Substitutions in a minibinder designed against an archaeal SHOCT domain-containing protein

The target was a SHOCT domain-containing protein from Archaea, of which the sequence used may represent a single domain. Its binding site was formed mainly by helices and the loops between them, with aliphatic side chains interspersed among acidic and basic ones. All structures and changes in binding described here were predicted by computation, and none was observed experimentally.

Target sequence: MKLIEDVSSSDLAGLLSTIKALAPEIWSSSDRRLILPQRLEDLENPEYLDEIRAKIAKMRKLKDMLDCGRISQAEYMSCKASILLRP

Starting binder sequence: SEEDKILDKMEKLVEEAKDADISKETALKILSSILKLTLKLVKNRSKDGKDEKKIKKLKKKMDKLKKKAKNLSPRTIKKIIILIWAYVAELFL

Backbone model:
């Protein structure tokens, strides 16, 4: 993934890959789909950044519901997948 | 939870980084803070020490990114901060 011209794309990609390899095993079976932009300049688009922020807020609210017992783990995973799949 | 507190701190840092007039030095401090919080999240998930080699590799990569970031514009540093936050949030949520 080419992220920016001033930082080697391999350095940033390597960092992100290392973080992914240390993520929780329950969802880290390599089937997780990330909502990150393919290019760094997409982060300059206010609509795209707002979409990312909104998706993270939804996932945090969903996690709170899981933690307090309002939804099951299966419901959490299903809802999270739906949030991540929609642009 | 401890992870929720860390994520809260990261969101506050991202909000600070959105300042259009952010100085390079402030952007670099926020980047360093985001990376430290990311490392804390990773260590919290890796309590039994199985991933110690990977955590050391991660810290080395973080140090390399911070060093290279000194040559980047505040605008580029801001994008990196936001990217890391979004990536980490997706992985840990």
């Amino acid at each position: 993934m080419k992220l920016i011209e001033d930082v080697s794309s391999s350095d940033l990609a390597g960092l992100l890959s290392t973080i992914k390899a240390l993520a929780p095993e329950i969802w880290s079976s390599s089937d997780r789909r990330l909502i990150l932009p393919q290019r760094l300049e997409d982060l300059e688009n206010p609509e795209y950044l707002d979409e990312i922020r909104a998706k993270i807020a939804k996932m945090r609210k969903l996690k709170d519901m899981l933690d307090c017992g309002r939804i099951s783990q299966a419901e959490y995973m299903s809802c999270k997948a739906s949030i991540l799949l929609r642009p | 939870s401890e992870e929720d507190k860390i994520l809260d701190k990261m969101e506050k840092l991202v909000e600070e980084a959105k300042d259009a007039d952010i100085s390079k030095e402030t952007a670099l401090k926020i980047l360093s803070s985001i990376l430290k919080l990311t490392l804390k999240l990773v260590k919290n998930r890796s309590k039994d020490g199985k991933d110690e080699k990977k955590i050391k590799k991660l810290k080395k990569k973080m140090d390399k990114l911070k060093k290279k970031a000194k040559n980047l514009s505040p605008r580029t540093i801001k994008k990196i901060i936001i990217l890391i936050w979004a990536y980490v949030a997706e992985l840990f949520l």

The binder was a helical protein of 93 residues. Each design was compared with the parent sequence, meaning the best sequence found up to that point, and all substituted positions belong to the binder.

The first design combined L to M at position 72, in a loop, with E to K at position 90, in helix 4, and was predicted to destabilize the complex. L72 had touched target V7, while E90 had hydrogen bonded to the backbone of target L34 and I35 beside R33. Lysine might be repelled by that arginine, but no reliable binding pose emerged, leaving the cause uncertain. The parent sequence was kept.

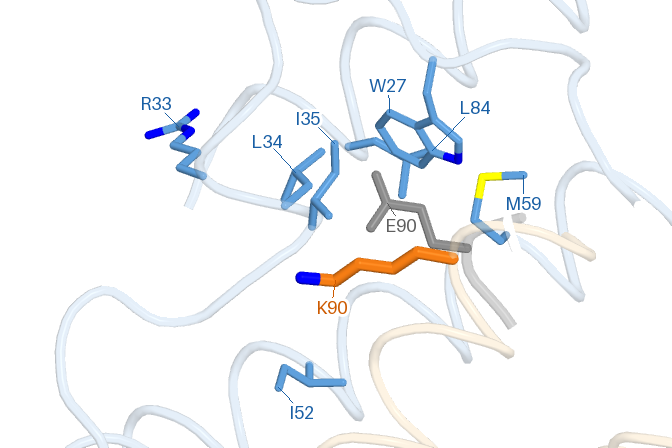
E to K at position 90 near target R33, L34 and I35, with the old side chain in gray, the new one in orange and target residues in blue. Each close-up shows one of several predicted models, with close polar atoms joined by dashes; the description keeps to bonds found in a majority of the models.

Substituting K to R at position 61, in helix 3, and A to I at position 86, in helix 4, was predicted to stabilize the complex. R61 still lay against target G14 and L15, and added a hydrogen bond to T18. Where A86 had scarcely reached the target, I86 met its L34 and I52, plausibly filling a hydrophobic gap. Either could have contributed, and both were carried forward.

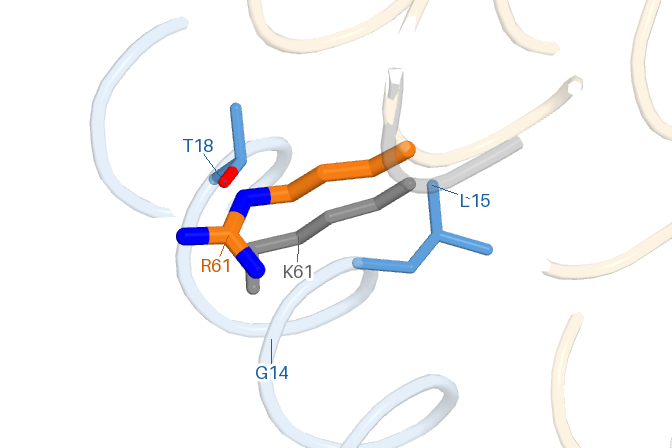
K to R at position 61, with target G14, L15 and T18.

The next design, K to Q at position 78 with E to Q at position 90, both in helix 4, was also predicted to stabilize the complex. Position 78 had no persistent target contact before or after. Q90 exchanged the glutamate's salt bridge with target R33 for contact with L34 and a hydrogen bond to its backbone. A neutral amide may suit this partly hydrophobic spot, although its effect was not isolated. This design became the parent sequence.

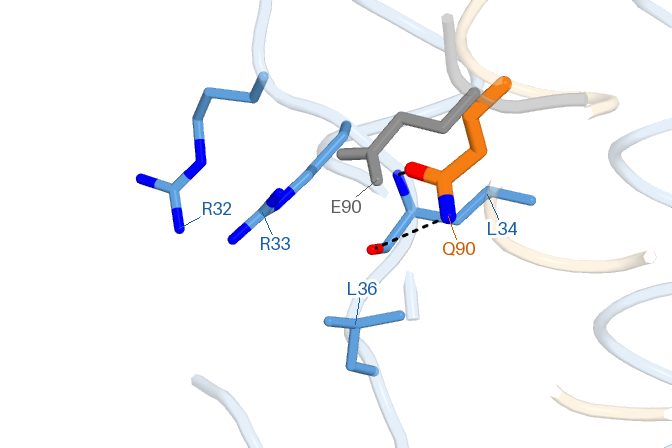
E to Q at position 90, with target R32, R33, L34 and L36.

With E to A at position 11, in helix 1, and A to S at position 89, in helix 4, the complex was predicted to be destabilized. A11 lost the salt bridge to target R60, as did binder D4 nearby, and S89 placed a hydroxyl against the nonpolar target I56. Either change could have been costly, and neither was retained.

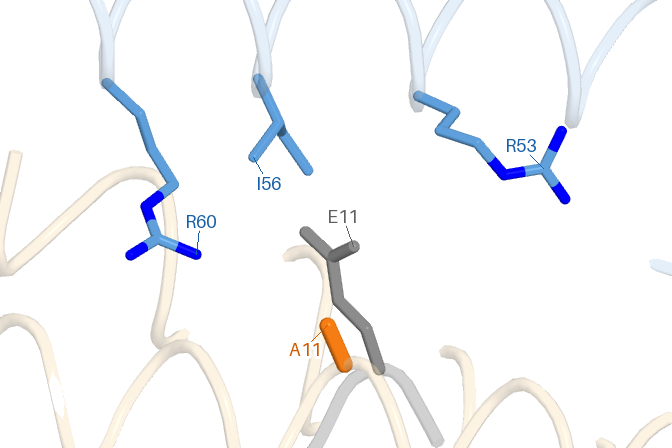
E to A at position 11, with target R53, I56 and R60.

Pairing K to L at position 79, in helix 4, with Q to M at position 90 left predicted stability essentially unchanged. L79 stayed against target L40 and E44 but could not form the salt bridge with E44. M90 gave up the backbone hydrogen bond and lay among target L36, I52, K55 and L84. Hydrophobic contact may have offset the polar losses, and the parent sequence stood.

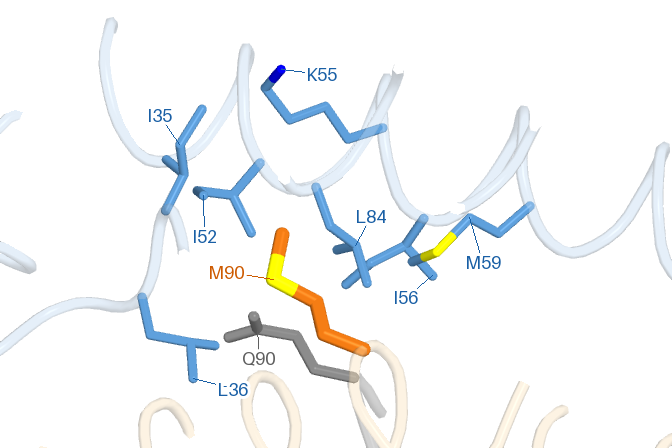
Q to M at position 90, with target L36, I52, K55 and L84.

Three substitutions, D to S at position 4 (helix 1), V to T at position 42 (helix 2) and R to K at position 75 (helix 4), together made little predicted difference. S4 replaced a salt bridge to target R60 with a hydrogen bond, while removing a negative charge near target D64. T42 touched target L22 as valine had, and K75 lost an already marginal contact with target E44. None was kept.

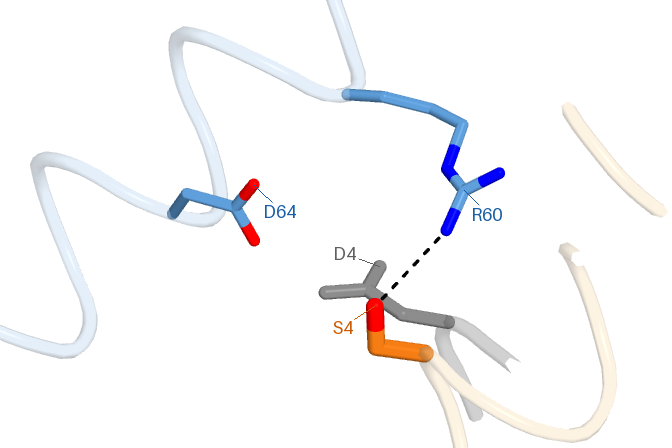
D to S at position 4, with target R60 and D64.

Changing S to H at position 46 and L to Y at position 93, both in loops, was predicted to stabilize the complex. S46 had made no lasting contact, whereas H46 rested on target L22 and hydrogen bonded to its backbone. The terminal Y93 preserved the contacts with target M59 and R60 and its backbone hydrogen bonds to Y76 and K80, and also reached I56. Both rings probably covered more of the target's surface, and both entered the parent sequence.

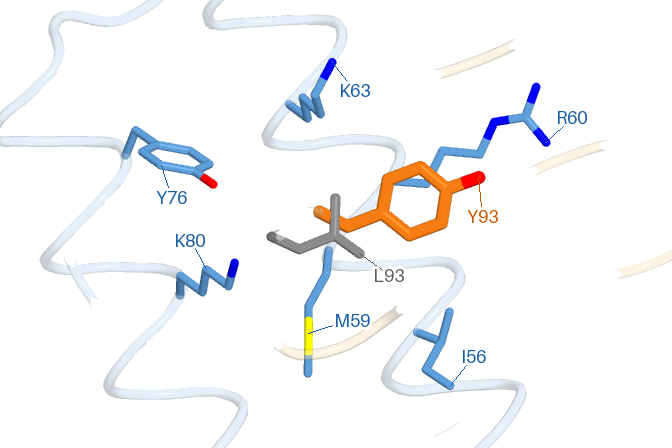
L to Y at position 93, with target I56, M59, R60, K63, Y76 and K80.

The combination of K to F at position 54, in helix 3, and A to T at position 89 was predicted to destabilize the complex severely. The new residues still touched target L22 and I56, respectively, but the binder shifted, and its T38 and V42 lost contact with target I19 and L22. The ring or the branched threonine may have been too bulky for the original fit. The design was discarded.

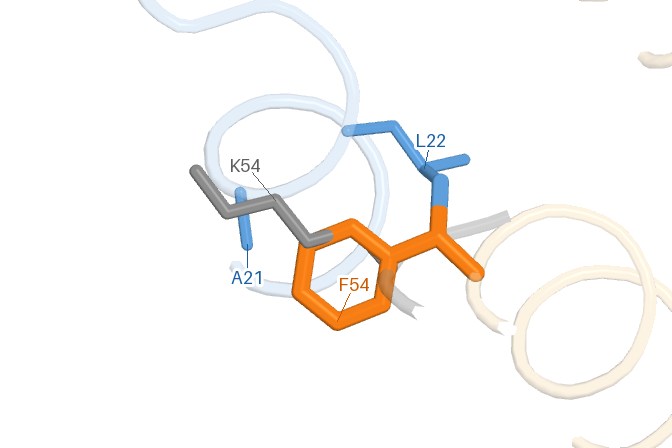
K to F at position 54, with target A21 and L22.

When K to E at position 54 was combined with T to K at position 76, in helix 4, predicted stability hardly moved. E54 lay against target L22 just as lysine had, suggesting that charge mattered little there. K76 made fuller contact with target L40 than threonine, without evident benefit, so the parent sequence remained.

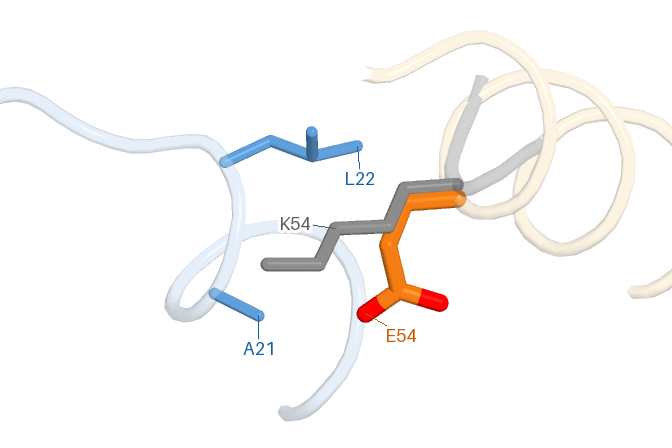
K to E at position 54, with target A21 and L22.

A design joining L to M at position 72 with T to K at position 76 was likewise predicted to be neutral. L72 had only grazed target D6, whereas M72 settled against S8, and K76 again met target L40. These contacts appeared to add little, and the pair was set aside.

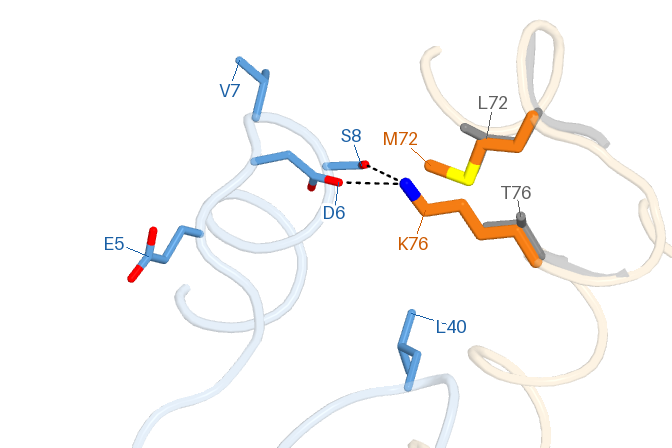
T to K at position 76 and L to M at position 72, with target D6, V7, S8 and L40.

Introducing E to A at position 11 with A to G at position 69, in helix 3, neither stabilized nor destabilized the predicted complex appreciably. In this parent sequence E11 only brushed target R60, so alanine had no salt bridge to remove, which may explain the contrast with its earlier pairing. Position 69 had no stable target contact in either form. Neither substitution was adopted.

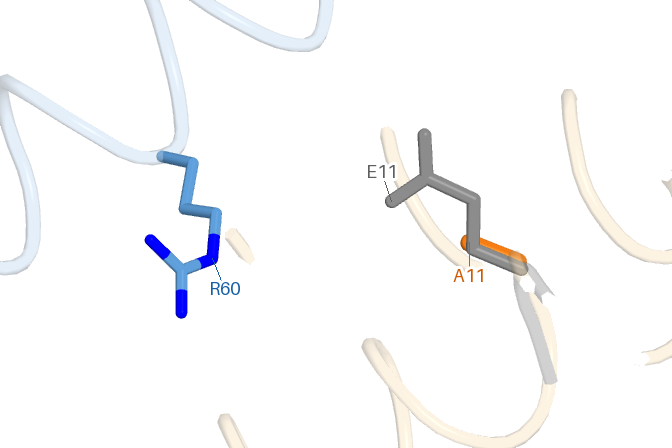
E to A at position 11, with target R60.

Together, D to T at position 4, L to M at position 72 and K to L at position 79 were predicted to stabilize the complex. D4 had formed a salt bridge with target K63 but sat near the acidic D64 and D67. The neutral T4 lay against target R60, and binder S1 gained a hydrogen bond to D67. M72 reached target V7, while L79 kept the contacts with target L40, L43 and E44 without the salt bridge. Relief of repulsion and a better hydrophobic match were plausible causes. However, M72, L79 and a neutral residue at position 4 had each appeared in designs that brought no gain, so none could be credited alone. All three were carried forward.

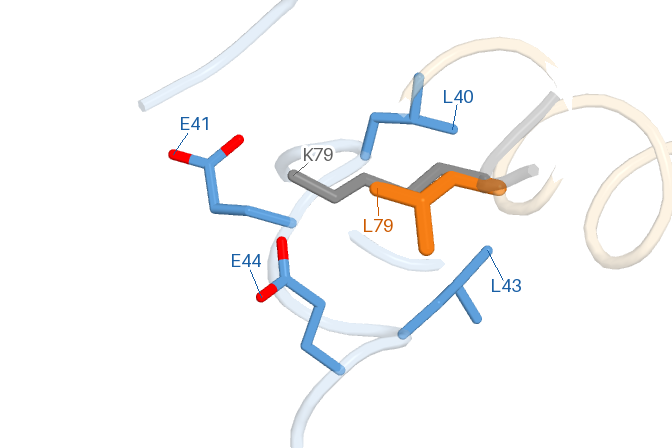
K to L at position 79, with target L40, E41, L43 and E44.

Substituting I to M at position 80 and L to Y at position 91, both in helix 4, was predicted to destabilize the complex. M80 remained against target L12. Y91 kept the contacts with target K20, A23 and L34, reached W27 and hydrogen bonded to D31. Elsewhere, binder E11 and E15 lost salt bridges to target R53, and binder I86 parted from target I56. The local gains may thus have come at the expense of the wider fit, and the parent sequence was retained.

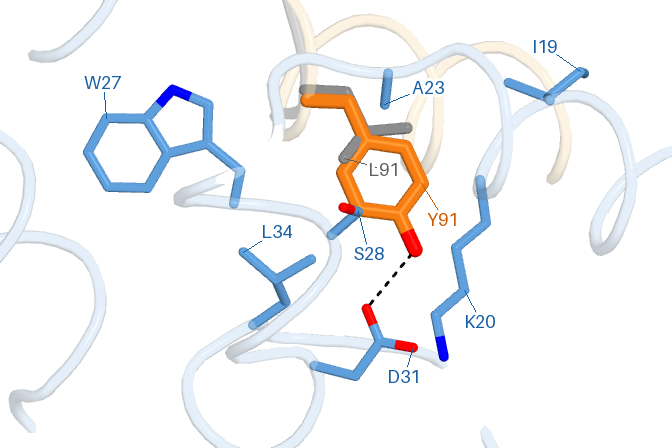
L to Y at position 91, with target K20, A23, W27, D31 and L34.

For L to M at position 58, in helix 3, with Y to R at position 87, in helix 4, the prediction was a strongly destabilized complex. M58 added target I19 to its contacts with T18 and L22. Y87 had sat among target L16, I19, K20, L34 and L36 and hydrogen bonded to the L16 backbone, whereas R87 touched only L16 and L36. Replacing a ring with a positive charge in a largely hydrophobic pocket beside a lysine was the likelier cause, though it was not tested alone. Both substitutions were dropped.

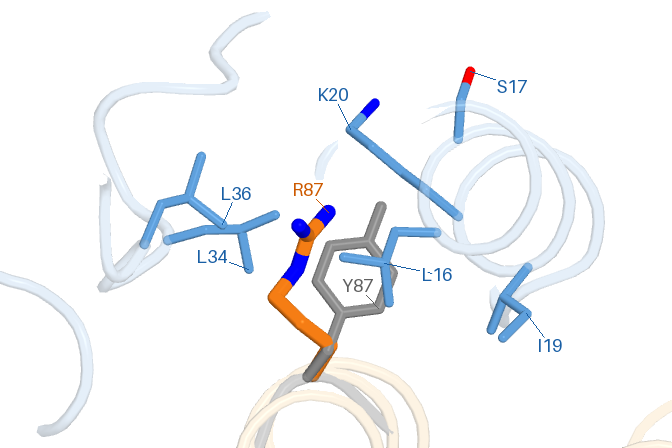
Y to R at position 87, with target L16, I19, K20, L34 and L36.

The substitutions I to V at position 34, in helix 2, and K to I at position 57, in helix 3, had no clear effect on predicted stability. Position 34 made no consistent contact with the target, and either residue at position 57 only skimmed target T18. With so little altered at the interface, the parent sequence was kept.

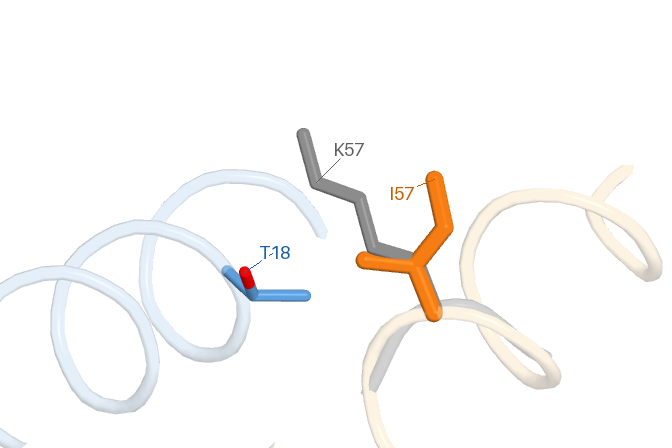
K to I at position 57, with target T18.

Combining K to I at position 57 with Y to F at position 87 also left the predicted complex about as stable as before. I57 again stayed at the margin. F87 lost the hydrogen bond to the target L16 backbone but kept all of tyrosine's neighbours, implying that the ring mattered more than the hydroxyl. The design did not replace the parent sequence.

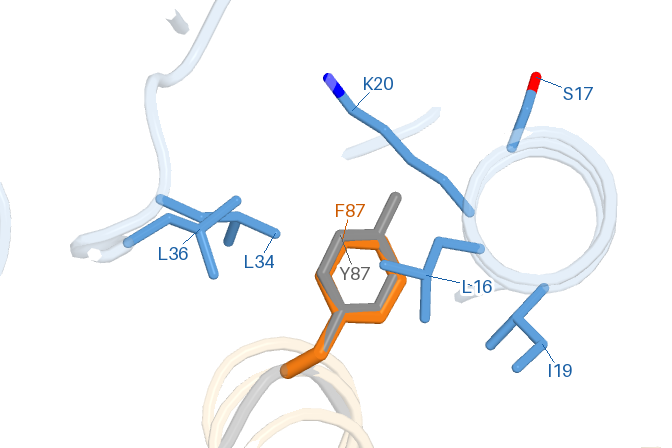
Y to F at position 87, with target L16, I19, K20, L34 and L36.

With K to G at position 54 and L to Y at position 83, in helix 4, predicted stability was much the same. G54 retained only faint contact with target T18 and L22. Y83 left target L12, stayed near L16, P37 and L40, reached L36 and L43, and hydrogen bonded to the P37 backbone. Binder Y87 meanwhile lost target I19. Gains and losses may have cancelled, and neither substitution was kept.

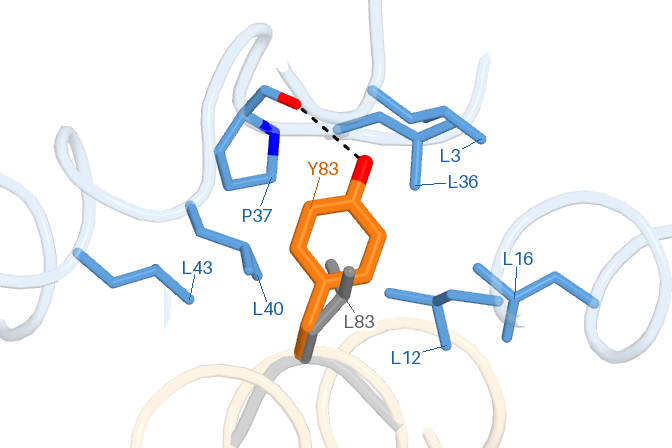
L to Y at position 83, with target L16, L36, P37, L40 and L43.

The best design overall carried T4, H46, R61, M72, Q78, L79, I86, Q90 and Y93. Its interface was modelled with confidence, and its complex was predicted to be far more stable than the starting one.

Final binder sequence: SEETKILDKMEKLVEEAKDADISKETALKILSSILKLTLKLVKNRHKDGKDEKKIKKLKKRMDKLKKKAKNMSPRTIQLIIILIWIYVAQLFY

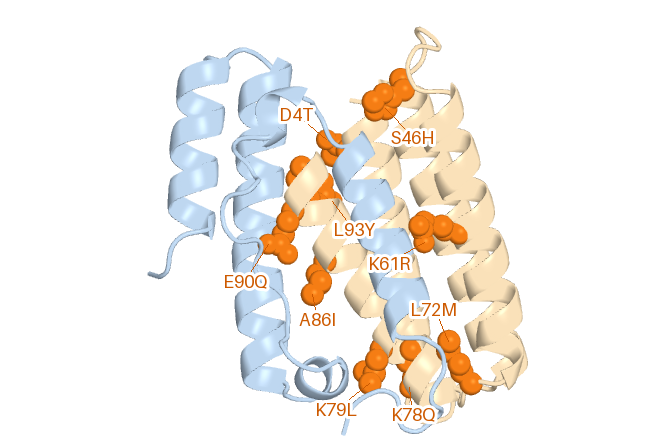
The final complex, with the target in pale blue, the binder in pale orange and side chains that differ from the start as orange spheres.

Overall, the predictions favored an interface carried by a hydrophobic helix 4. Binder L79 and L83 covered the patch around target L40, I86 met target I52 and I56, and an aromatic ring at position 87, tyrosine or phenylalanine, occupied the pocket around target L16 and L36. Glutamine or methionine suited position 90, with alanine at 89, leucine at 91 and tyrosine at 93. Around this core, the favored design had H46 and R61 hydrogen bonding to the target helix bearing T18 and L22, a small neutral residue at position 4 near target D64 and D67, and acidic helix 1 residues facing target R53 and R60. Although each was tested only alongside another substitution, the predictions argued against a positive charge at position 87 or, less certainly, 90, a hydroxyl-bearing residue at 89, phenylalanine at 54 and tyrosine at 91.